# Minibinder design against a bacterial helix-hairpin-helix protein

This site asks a binder to cover a greasy patch while also satisfying the polar groups beside it. The target, a bacterial helix-hairpin-helix DNA-binding motif class 1 domain-containing protein, presents a methionine and adjacent phenylalanines near a glycine-bearing loop and several charged side chains. All structures and binding effects described here are computed, not measured.

Target sequence: MKDKVIEILNNIAKLLEIKGEMFFKFNAYVAAADRLKSLDIDIESMARENKLSEIDGIGKALDTKISEFVLTGKMSYYEKLTSEYPESLLELLKIDGLGAKKIKQIFSELGIIDIDALESSCINGDVAKLKGFSEVSQTKILESIQHIRSNPNYKVTNVHFRDIQ

Starting binder, 89 residues: SEEEEERRRLRAINDRLREELSGLYKKYKDFLARDKPALHREIVSLFRQAFRARNRREPDLREENRLLTRIQNDFVDFQEELKARGEID

Backbone model:
Amino acid sequence: MKDKVIEILNNIAKLLEIKGEMFFKFNAYVAAADRLKSLDIDIESMARENKLSEIDGIGKALDTKISEFVLTGKMSYYEKLTSEYPESLLELLKIDGLGAKKIKQIFSELGIIDIDALESSCINGDVAKLKGFSEVSQTKILESIQHIRSNPNYKVTNVHFRDIQ
Amino acid sequence: SEEEEERRRLRAINDRLREELSGLYKKYKDFLARDKPALHREIVSLFRQAFRARNRREPDLREENRLLTRIQNDFVDFQEELKARGEID
């Protein structure tokens, strides 16, 4: 349960950054995830008692969101966020040269929501036409995608950074 | 080393938090003074401490991060209160 909460908080932070929210807002989620990772706690028990906000790094707003997820299996805030910025956008963060601003740009301008759509647009040459992109950067993006796809079990080596997520 | 990278990471985070807090404080200071005078005073005290630290040895980055994160959470909670009252979007 705690690991799932940590995953969701980090996903929210990444999607808020892609959305263009202030660092102050998305960093609150990163800090909470980091704090939970460092603690050996019974998150279900603390959620039932509304005690998560007693943890340094977790405010009342986050307590409410985390407690909803722990107790019901759903986080309404996350469902609304992903309805606007699909969770599949997070796949694009694996691609060399794509940060949050560029991901927002390709999502907003080309409607690209996942790696498959991005690959198709790179093959068609549509990405290189965007401001801030070039034929070189489009080729590097396409090469990064093809590398990711050609290596489905790349975790067998001890030192590939993409094997450790 | 890993410790040097963590120090750089915390320093970068703390710098961004202070920068954004400064902008948020300018925008919300009248609301803070009216409704949250303790938080208002704490933010002002933090800016004085940051100024003094710039002129001396830098304080504990973890302790500064804990303070900034607590202020971040209190500020976000306050923004939610204002939204619920219809005073901001």
């Amino acid at each position: 349960m705690k690991d799932k909460v940590i995953e969701i908080l980090n996903n929210i932070a990444k999607l808020l950054e892609i959305k263009g929210e202030m660092f102050f807002k998305f960093n609150a989620y990163v800090a909470a995830a980091d704090r939970l990772k460092s603690l050996d706690i019974d998150i279900e028990s603390m959620a039932r008692e509304n005690k998560l906000s007693e943890i340094d790094g977790i405010g009342k707003a986050l307590d409410t969101k985390i407690s909803e997820f722990v107790l019901t299996g759903k986080m309404s805030y996350y469902e609304k966020l992903t309805s606007e910025y699909p969770e599949s956008l997070l796949e694009l963060l694996k691609i060399d040269g794509l940060g949050a601003k560029k991901i927002k740009q390709i999502f907003s301008e080309l409607g690209i929501i996942d790696i498959d759509a991005l690959e198709s647009s790179c093959i068609n040459g549509d990405v290189a036409k965007l401001k801030g992109f070039s034929e070189v950067s489009q080729t590097k993006i396409l090469e990064s995608i093809q590398h990711i796809r050609s290596n489905p079990n790349y975790k067998v080596t001890n030192v590939h950074f993409r094997d450790i997520q | 080393s890993e410790e040097e990278e963590e120090r750089r990471r915390l320093r970068a985070i703390n710098d961004r938090l202070r920068e954004e807090l400064s902008g948020l404080y300018k925008k919300y200071k009248d609301f803070l003074a009216r409704d949250k005078p303790a938080l208002h005073r704490e933010i002002v005290s933090l800016f004085r401490q940051a100024f003094r630290a710039r002129n001396r040895r830098e304080p504990d980055l973890r302790e500064e991060n804990r303070l900034l994160t607590r202020i971040q959470n209190d500020f976000v909670d306050f923004q939610e209160e204002l939204k619920a009252r219809g005073e901001i979007d």

At the start, binder helix 1 lies against target M22, F23 and F24. Binder helix 3 also touches target F24 and extends to target A28, G57, G59, K60 and A61. Each variant is made from the best design so far, called the baseline, and is compared with it.

Variant 1. R16M replaces a helix 1 arginine that rests against target F23. Relative to the baseline, the mutation seems in the model to disfavor complex formation. No reliable pose emerges, so there are no new contacts to explain the loss. The baseline keeps R16.

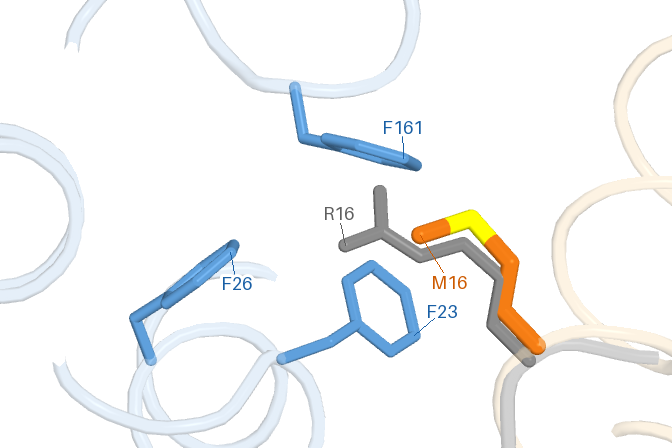
R16M with target F23, F26 and F161, showing the old side chain in gray, the new one in orange and target residues in blue. Each close-up shows one of several predicted models, with close polar atoms joined by dashes; the discussion ignores those that don't recur across predictions.

Variant 2. I13S changes another helix 1 residue in contact with target F23. From what the model says, it likely diminishes binding. The complex cannot be placed with confidence. Serine is small and polar, so it plausibly leaves bare some of the aromatic surface that isoleucine covers. I13 stays.

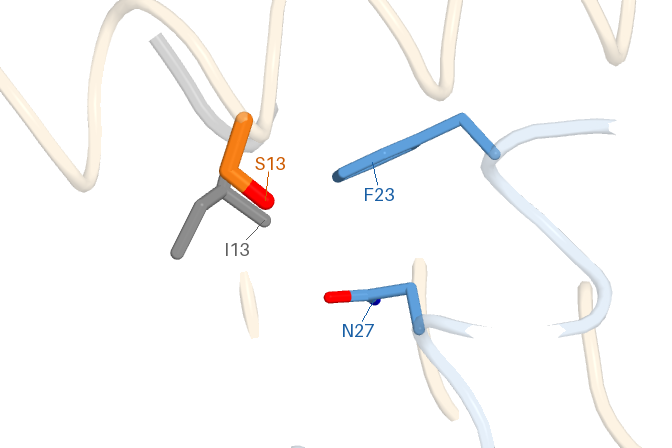
I13S with target F23 and N27.

Variant 3. R16I puts a branched hydrocarbon in place of the arginine against target F23. Judged against the baseline, it confers essentially no change in predicted binding. I16 still touches F23, although binder L21 and F75 lose contact with target F24. The charge at position 16 appears dispensable, but the contacts do not show why isoleucine is tolerated when methionine is not. The baseline is unchanged.

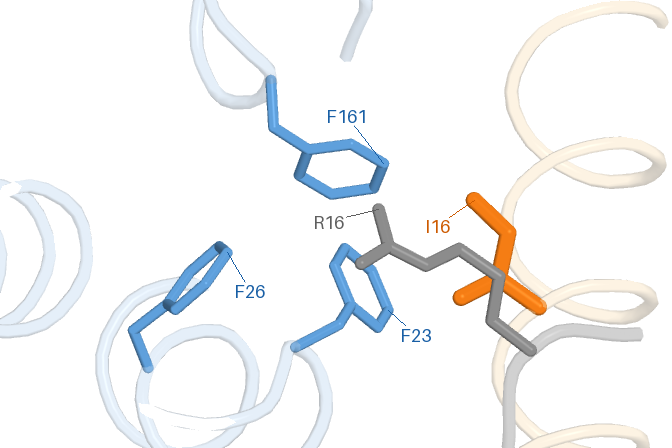
R16I with target F23, F26 and F161.

Variant 4. E20I removes a helix 1 glutamate that touches target M22, F23 and F24 and hydrogen-bonds to the backbone of both phenylalanines. With this mutation, the binder is expected to outbind the baseline by a wide margin. I20 nestles against the two phenylalanines without those hydrogen bonds, and binder L24 loses target M22. On helix 3, binder R66, which starts near the like charge of target R35, now forms a salt bridge with target D56, and binder Q79 hydrogen-bonds to target K25. The gain may owe as much to these distant contacts as to the isoleucine's own packing. This variant becomes the baseline.

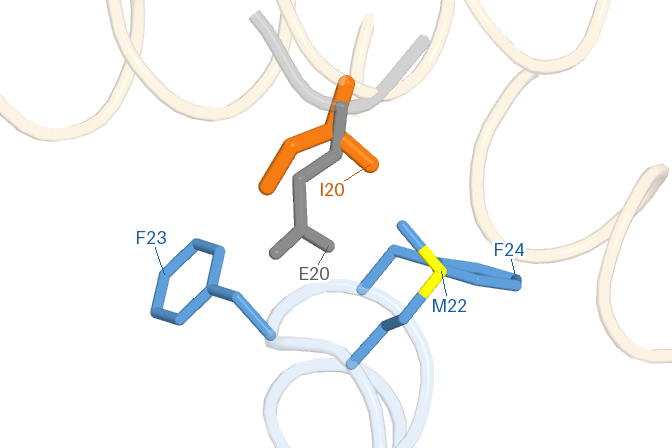
E20I with target M22, F23 and F24.

Variant 5. E19R on helix 1 and D74L on helix 3 replace two acidic residues, neither in lasting contact with the target. Relative to the baseline, the pair seems to favor complex formation in the prediction. The new side chains also make no stable contact, so the interface offers no direct explanation. A less negative binder or steadier helices could be responsible, and neither mutation can be credited alone. Both are carried forward.

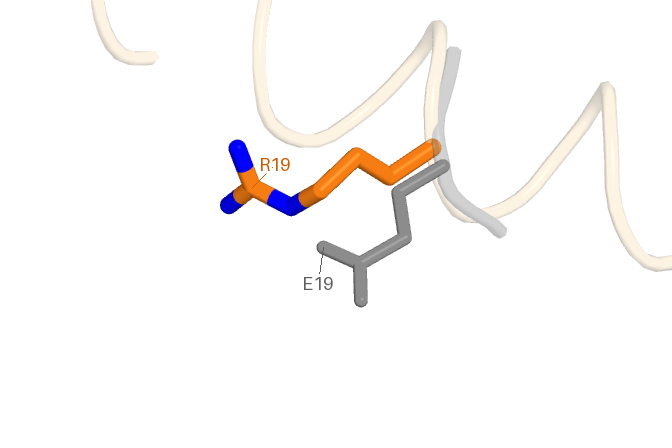
E19R, with no target residue near enough to be drawn.

Variant 6. L24A shortens the helix 1 leucine that meets target F24, and R66Q neutralizes the arginine paired with target D56. From what the model says, the combination likely diminishes binding greatly. Binder A24 and Q66 still touch the same partners, but the salt bridge is gone. Binder L17 loses target F23 and binder Q79 loses its hydrogen bond to target K25, while binder T69 gains contact with target G57. Thinner hydrophobic cover, the missing charge or both could account for the drop. Neither mutation is kept.

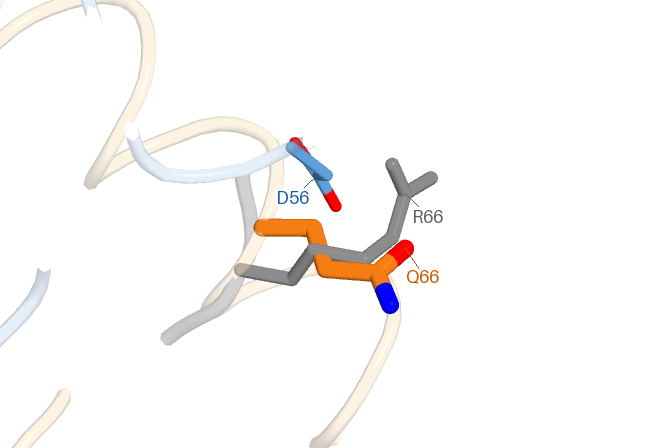
R66Q with target D56.

Variant 7. L17M swaps a helix 1 leucine lying against target F23 for a more flexible side chain of similar size. Judged against the baseline, it confers no appreciable change in modelled binding. M17 keeps the contact, which suggests that either nonpolar shape can cover this part of the ring. The baseline retains L17.

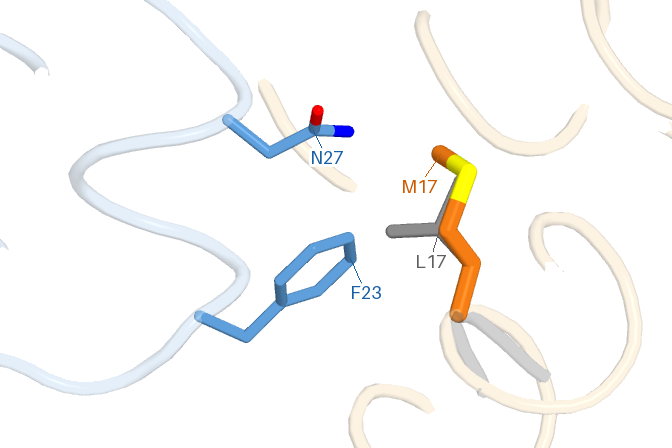
L17M with target F23 and N27.

Variant 8. I20E restores glutamate where isoleucine sits against target F23 and F24, now with binder R19 and L74 present. With glutamate included, the binder is predicted to outbind the baseline. E20 touches target M22 and F23 and again hydrogen-bonds to the backbone of F23 and F24, while binder I13 regains contact with F23. A carboxylate is well suited to the exposed backbone NH groups typical of the start of a helix, which may be its role here. Yet variant 4 favors the opposite exchange, so the preference apparently depends on positions 19 and 74 in a way the contacts do not explain. This variant is the new baseline.

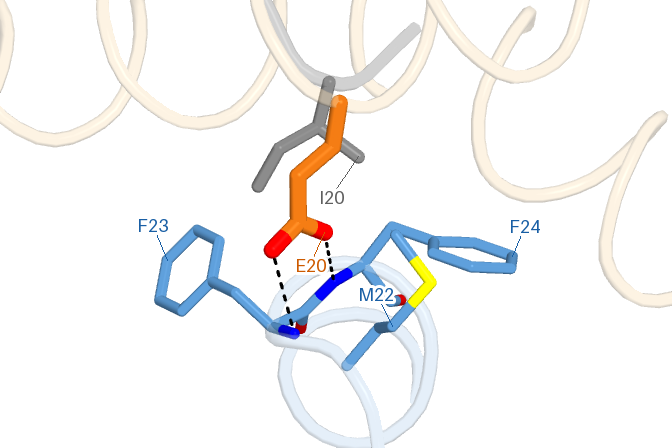
I20E with target M22, F23 and F24.

Variant 9. D77N removes the charge from a helix 3 aspartate that touches target K60 and hydrogen-bonds to the backbone of K60 and A61. Relative to the baseline, it seems to leave computed complex formation unaffected. N77 remains against K60 but lacks the hydrogen bonds, so these probably contribute little net benefit. D77 is retained.

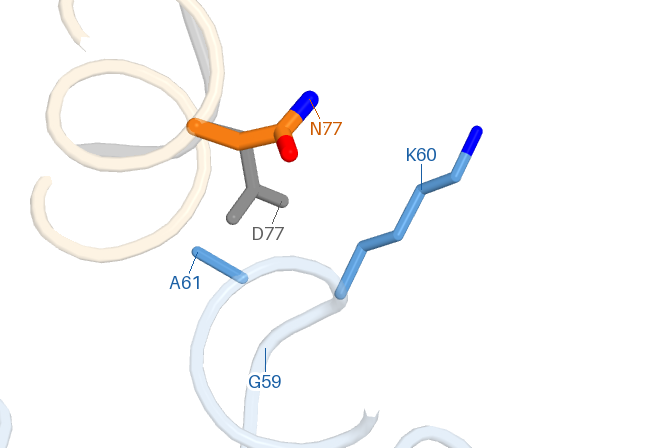
D77N with target G59, K60 and A61.

Variant 10. R16L changes the arginine against target F23, and R70K changes a helix 3 arginine that only grazes target D56. From what the model says, the pair likely has no effect on binding. L16 maintains contact with F23, and K70 stays at the fringe of D56. As in variant 3, a branched nonpolar residue seems acceptable at position 16, although opposing effects of the two mutations cannot be excluded. Neither is adopted.

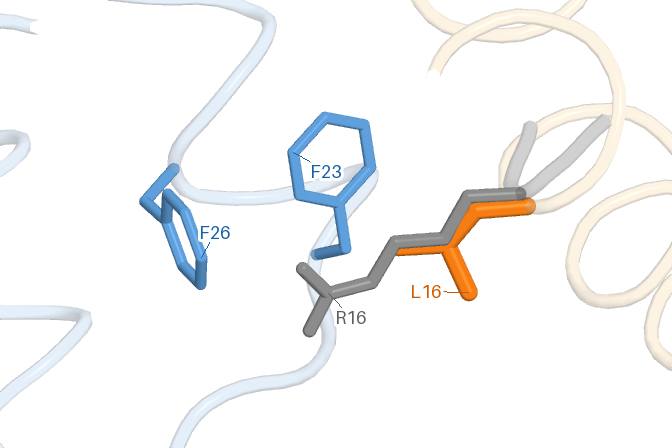
R16L with target F23 and F26.

Variant 11. R66K substitutes lysine for the arginine that forms a salt bridge with target D56. Judged against the baseline, it confers about the same predicted binding. K66 touches D56 without forming the bridge. That particular bond therefore looks optional, though a positive charge near the aspartate may still help. R66 stays.

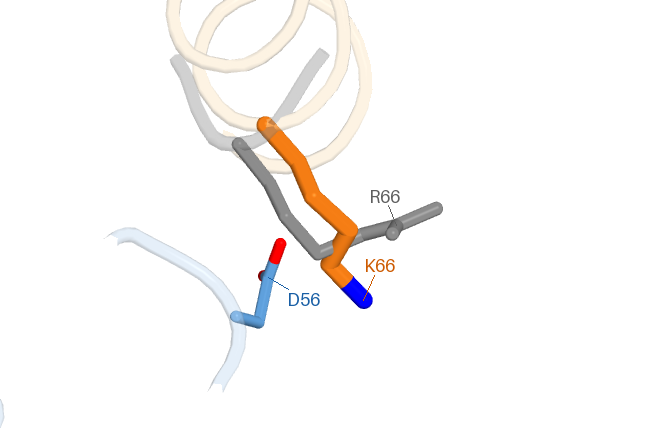
R66K with target D56.

Variant 12. Q72M replaces a helix 3 glutamine that lies against target F24, N27 and A28 and hydrogen-bonds to N27. With methionine included, the binder is expected to track the baseline closely. M72 touches the same residues without the hydrogen bond. Filling this space may be what matters, or added nonpolar contact may offset the lost bond. The baseline keeps Q72.

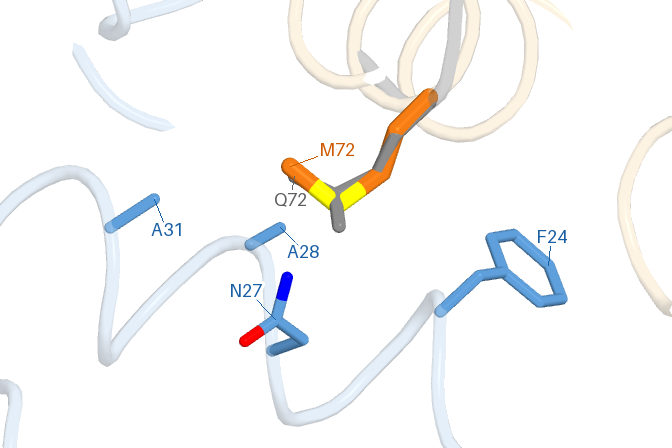
Q72M with target F24, N27, A28 and A31.

Variant 13. E20M replaces the glutamate bonded to the backbone of target F23 and F24, and L21F enlarges the neighboring leucine, which touches F24. Relative to the baseline, the pair seems in the model to disfavor complex formation strongly. M20 contacts target M22, F23 and F24, and binder F21 still reaches F24, but the backbone hydrogen bonds disappear. Their loss may be costly in this background, or the new ring may fit poorly; the two effects cannot be separated. Both mutations are dropped.

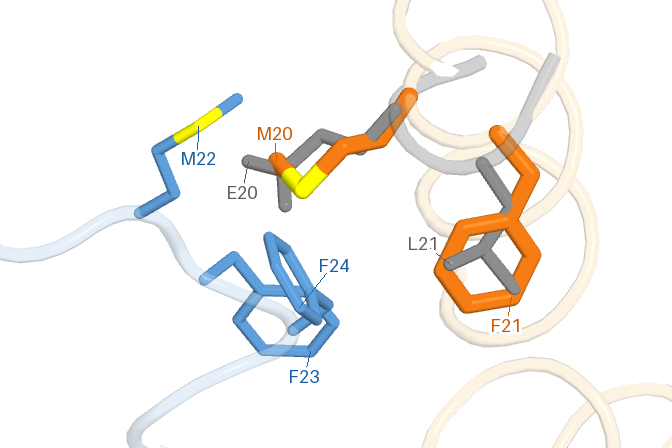
E20M and L21F with target M22, F23 and F24.

Variant 14. F31R puts a charge in place of a helix 1 phenylalanine that has no persistent target contact. From what the model says, it likely has no effect on binding. Binder R31 makes no lasting contact either, consistent with a position outside the interface. The baseline stands.

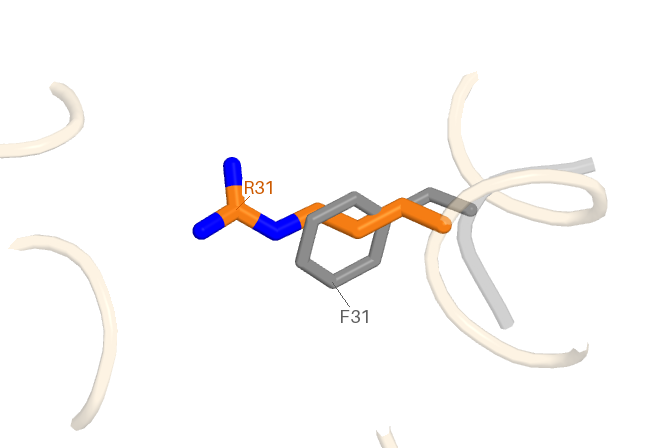
F31R, with no target residue close enough to appear.

Variant 15. L24W places tryptophan where the binder's leucine meets target F24. Judged against the baseline, it confers diminished predicted binding. W24 touches F24 and reaches target M22 as well. The wider contact does not pay off, perhaps because the large, rigid ring hinders the seating of helix 1. L24 is retained.

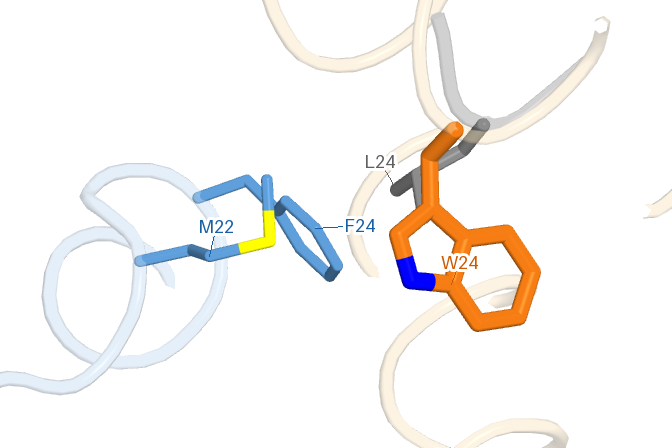
L24W with target M22 and F24.

Variant 16. E20R reverses the charge of the glutamate bonded to the backbone of target F23 and F24, and L24F replaces the leucine against target F24. With both included, the binder is predicted to underperform the baseline badly. R20 touches only target F23 and makes neither hydrogen bond, the binder's new phenylalanine meets target M22 and F24, and binder I13 loses F23. Arginine's side chain cannot accept hydrogen bonds as glutamate's does, and the ring may share the drawback of tryptophan, so either could contribute. Neither is carried forward.

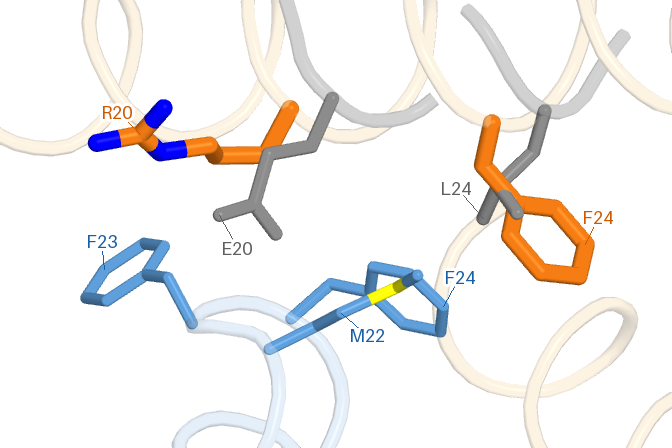
E20R and L24F with target M22, F23 and F24.

The best design overall is variant 8. It differs from the start only by E19R and D74L, yet its predicted binding is far better and its interface is modelled with confidence.

Final binder: SEEEEERRRLRAINDRLRRELSGLYKKYKDFLARDKPALHREIVSLFRQAFRARNRREPDLREENRLLTRIQNLFVDFQEELKARGEID

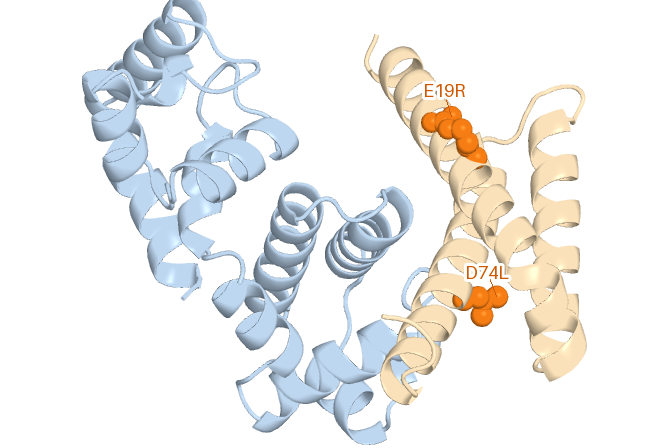
The final complex, with the target in pale blue, the binder in pale orange and side chains that differ from the start as orange spheres.

The predictions favor a binder that covers target F23 and F24 with mostly aliphatic surface. Binder I13, R16 and L17 meet F23, while binder L17, L21, L24, Q72 and V76 meet F24. Position 13 favors isoleucine over serine, position 17 accepts leucine or methionine, and position 16 tolerates branched nonpolar residues but not methionine. With binder R19 and L74 in place, position 20 favors a glutamate bonded to the target backbone, although isoleucine does much better in the starting sequence. Those two outlying residues are worth keeping together despite their lack of steady contacts.

Helix 3 supplies the polar edge, pairing binder R66 with target D56, Q72 with N27, N73 with the G57 backbone, D77 with the K60 and A61 backbone, Q79 with K25, and E80 with K65. Lysine at 66, methionine at 72 and asparagine at 77 are each tolerated. The predictions argue against tryptophan at binder position 24, and most strongly against L24A with R66Q, E20M with L21F, and E20R with L24F. The safest reading is to keep the leucines at 21 and 24, the glutamate at 20 and a positive charge at 66.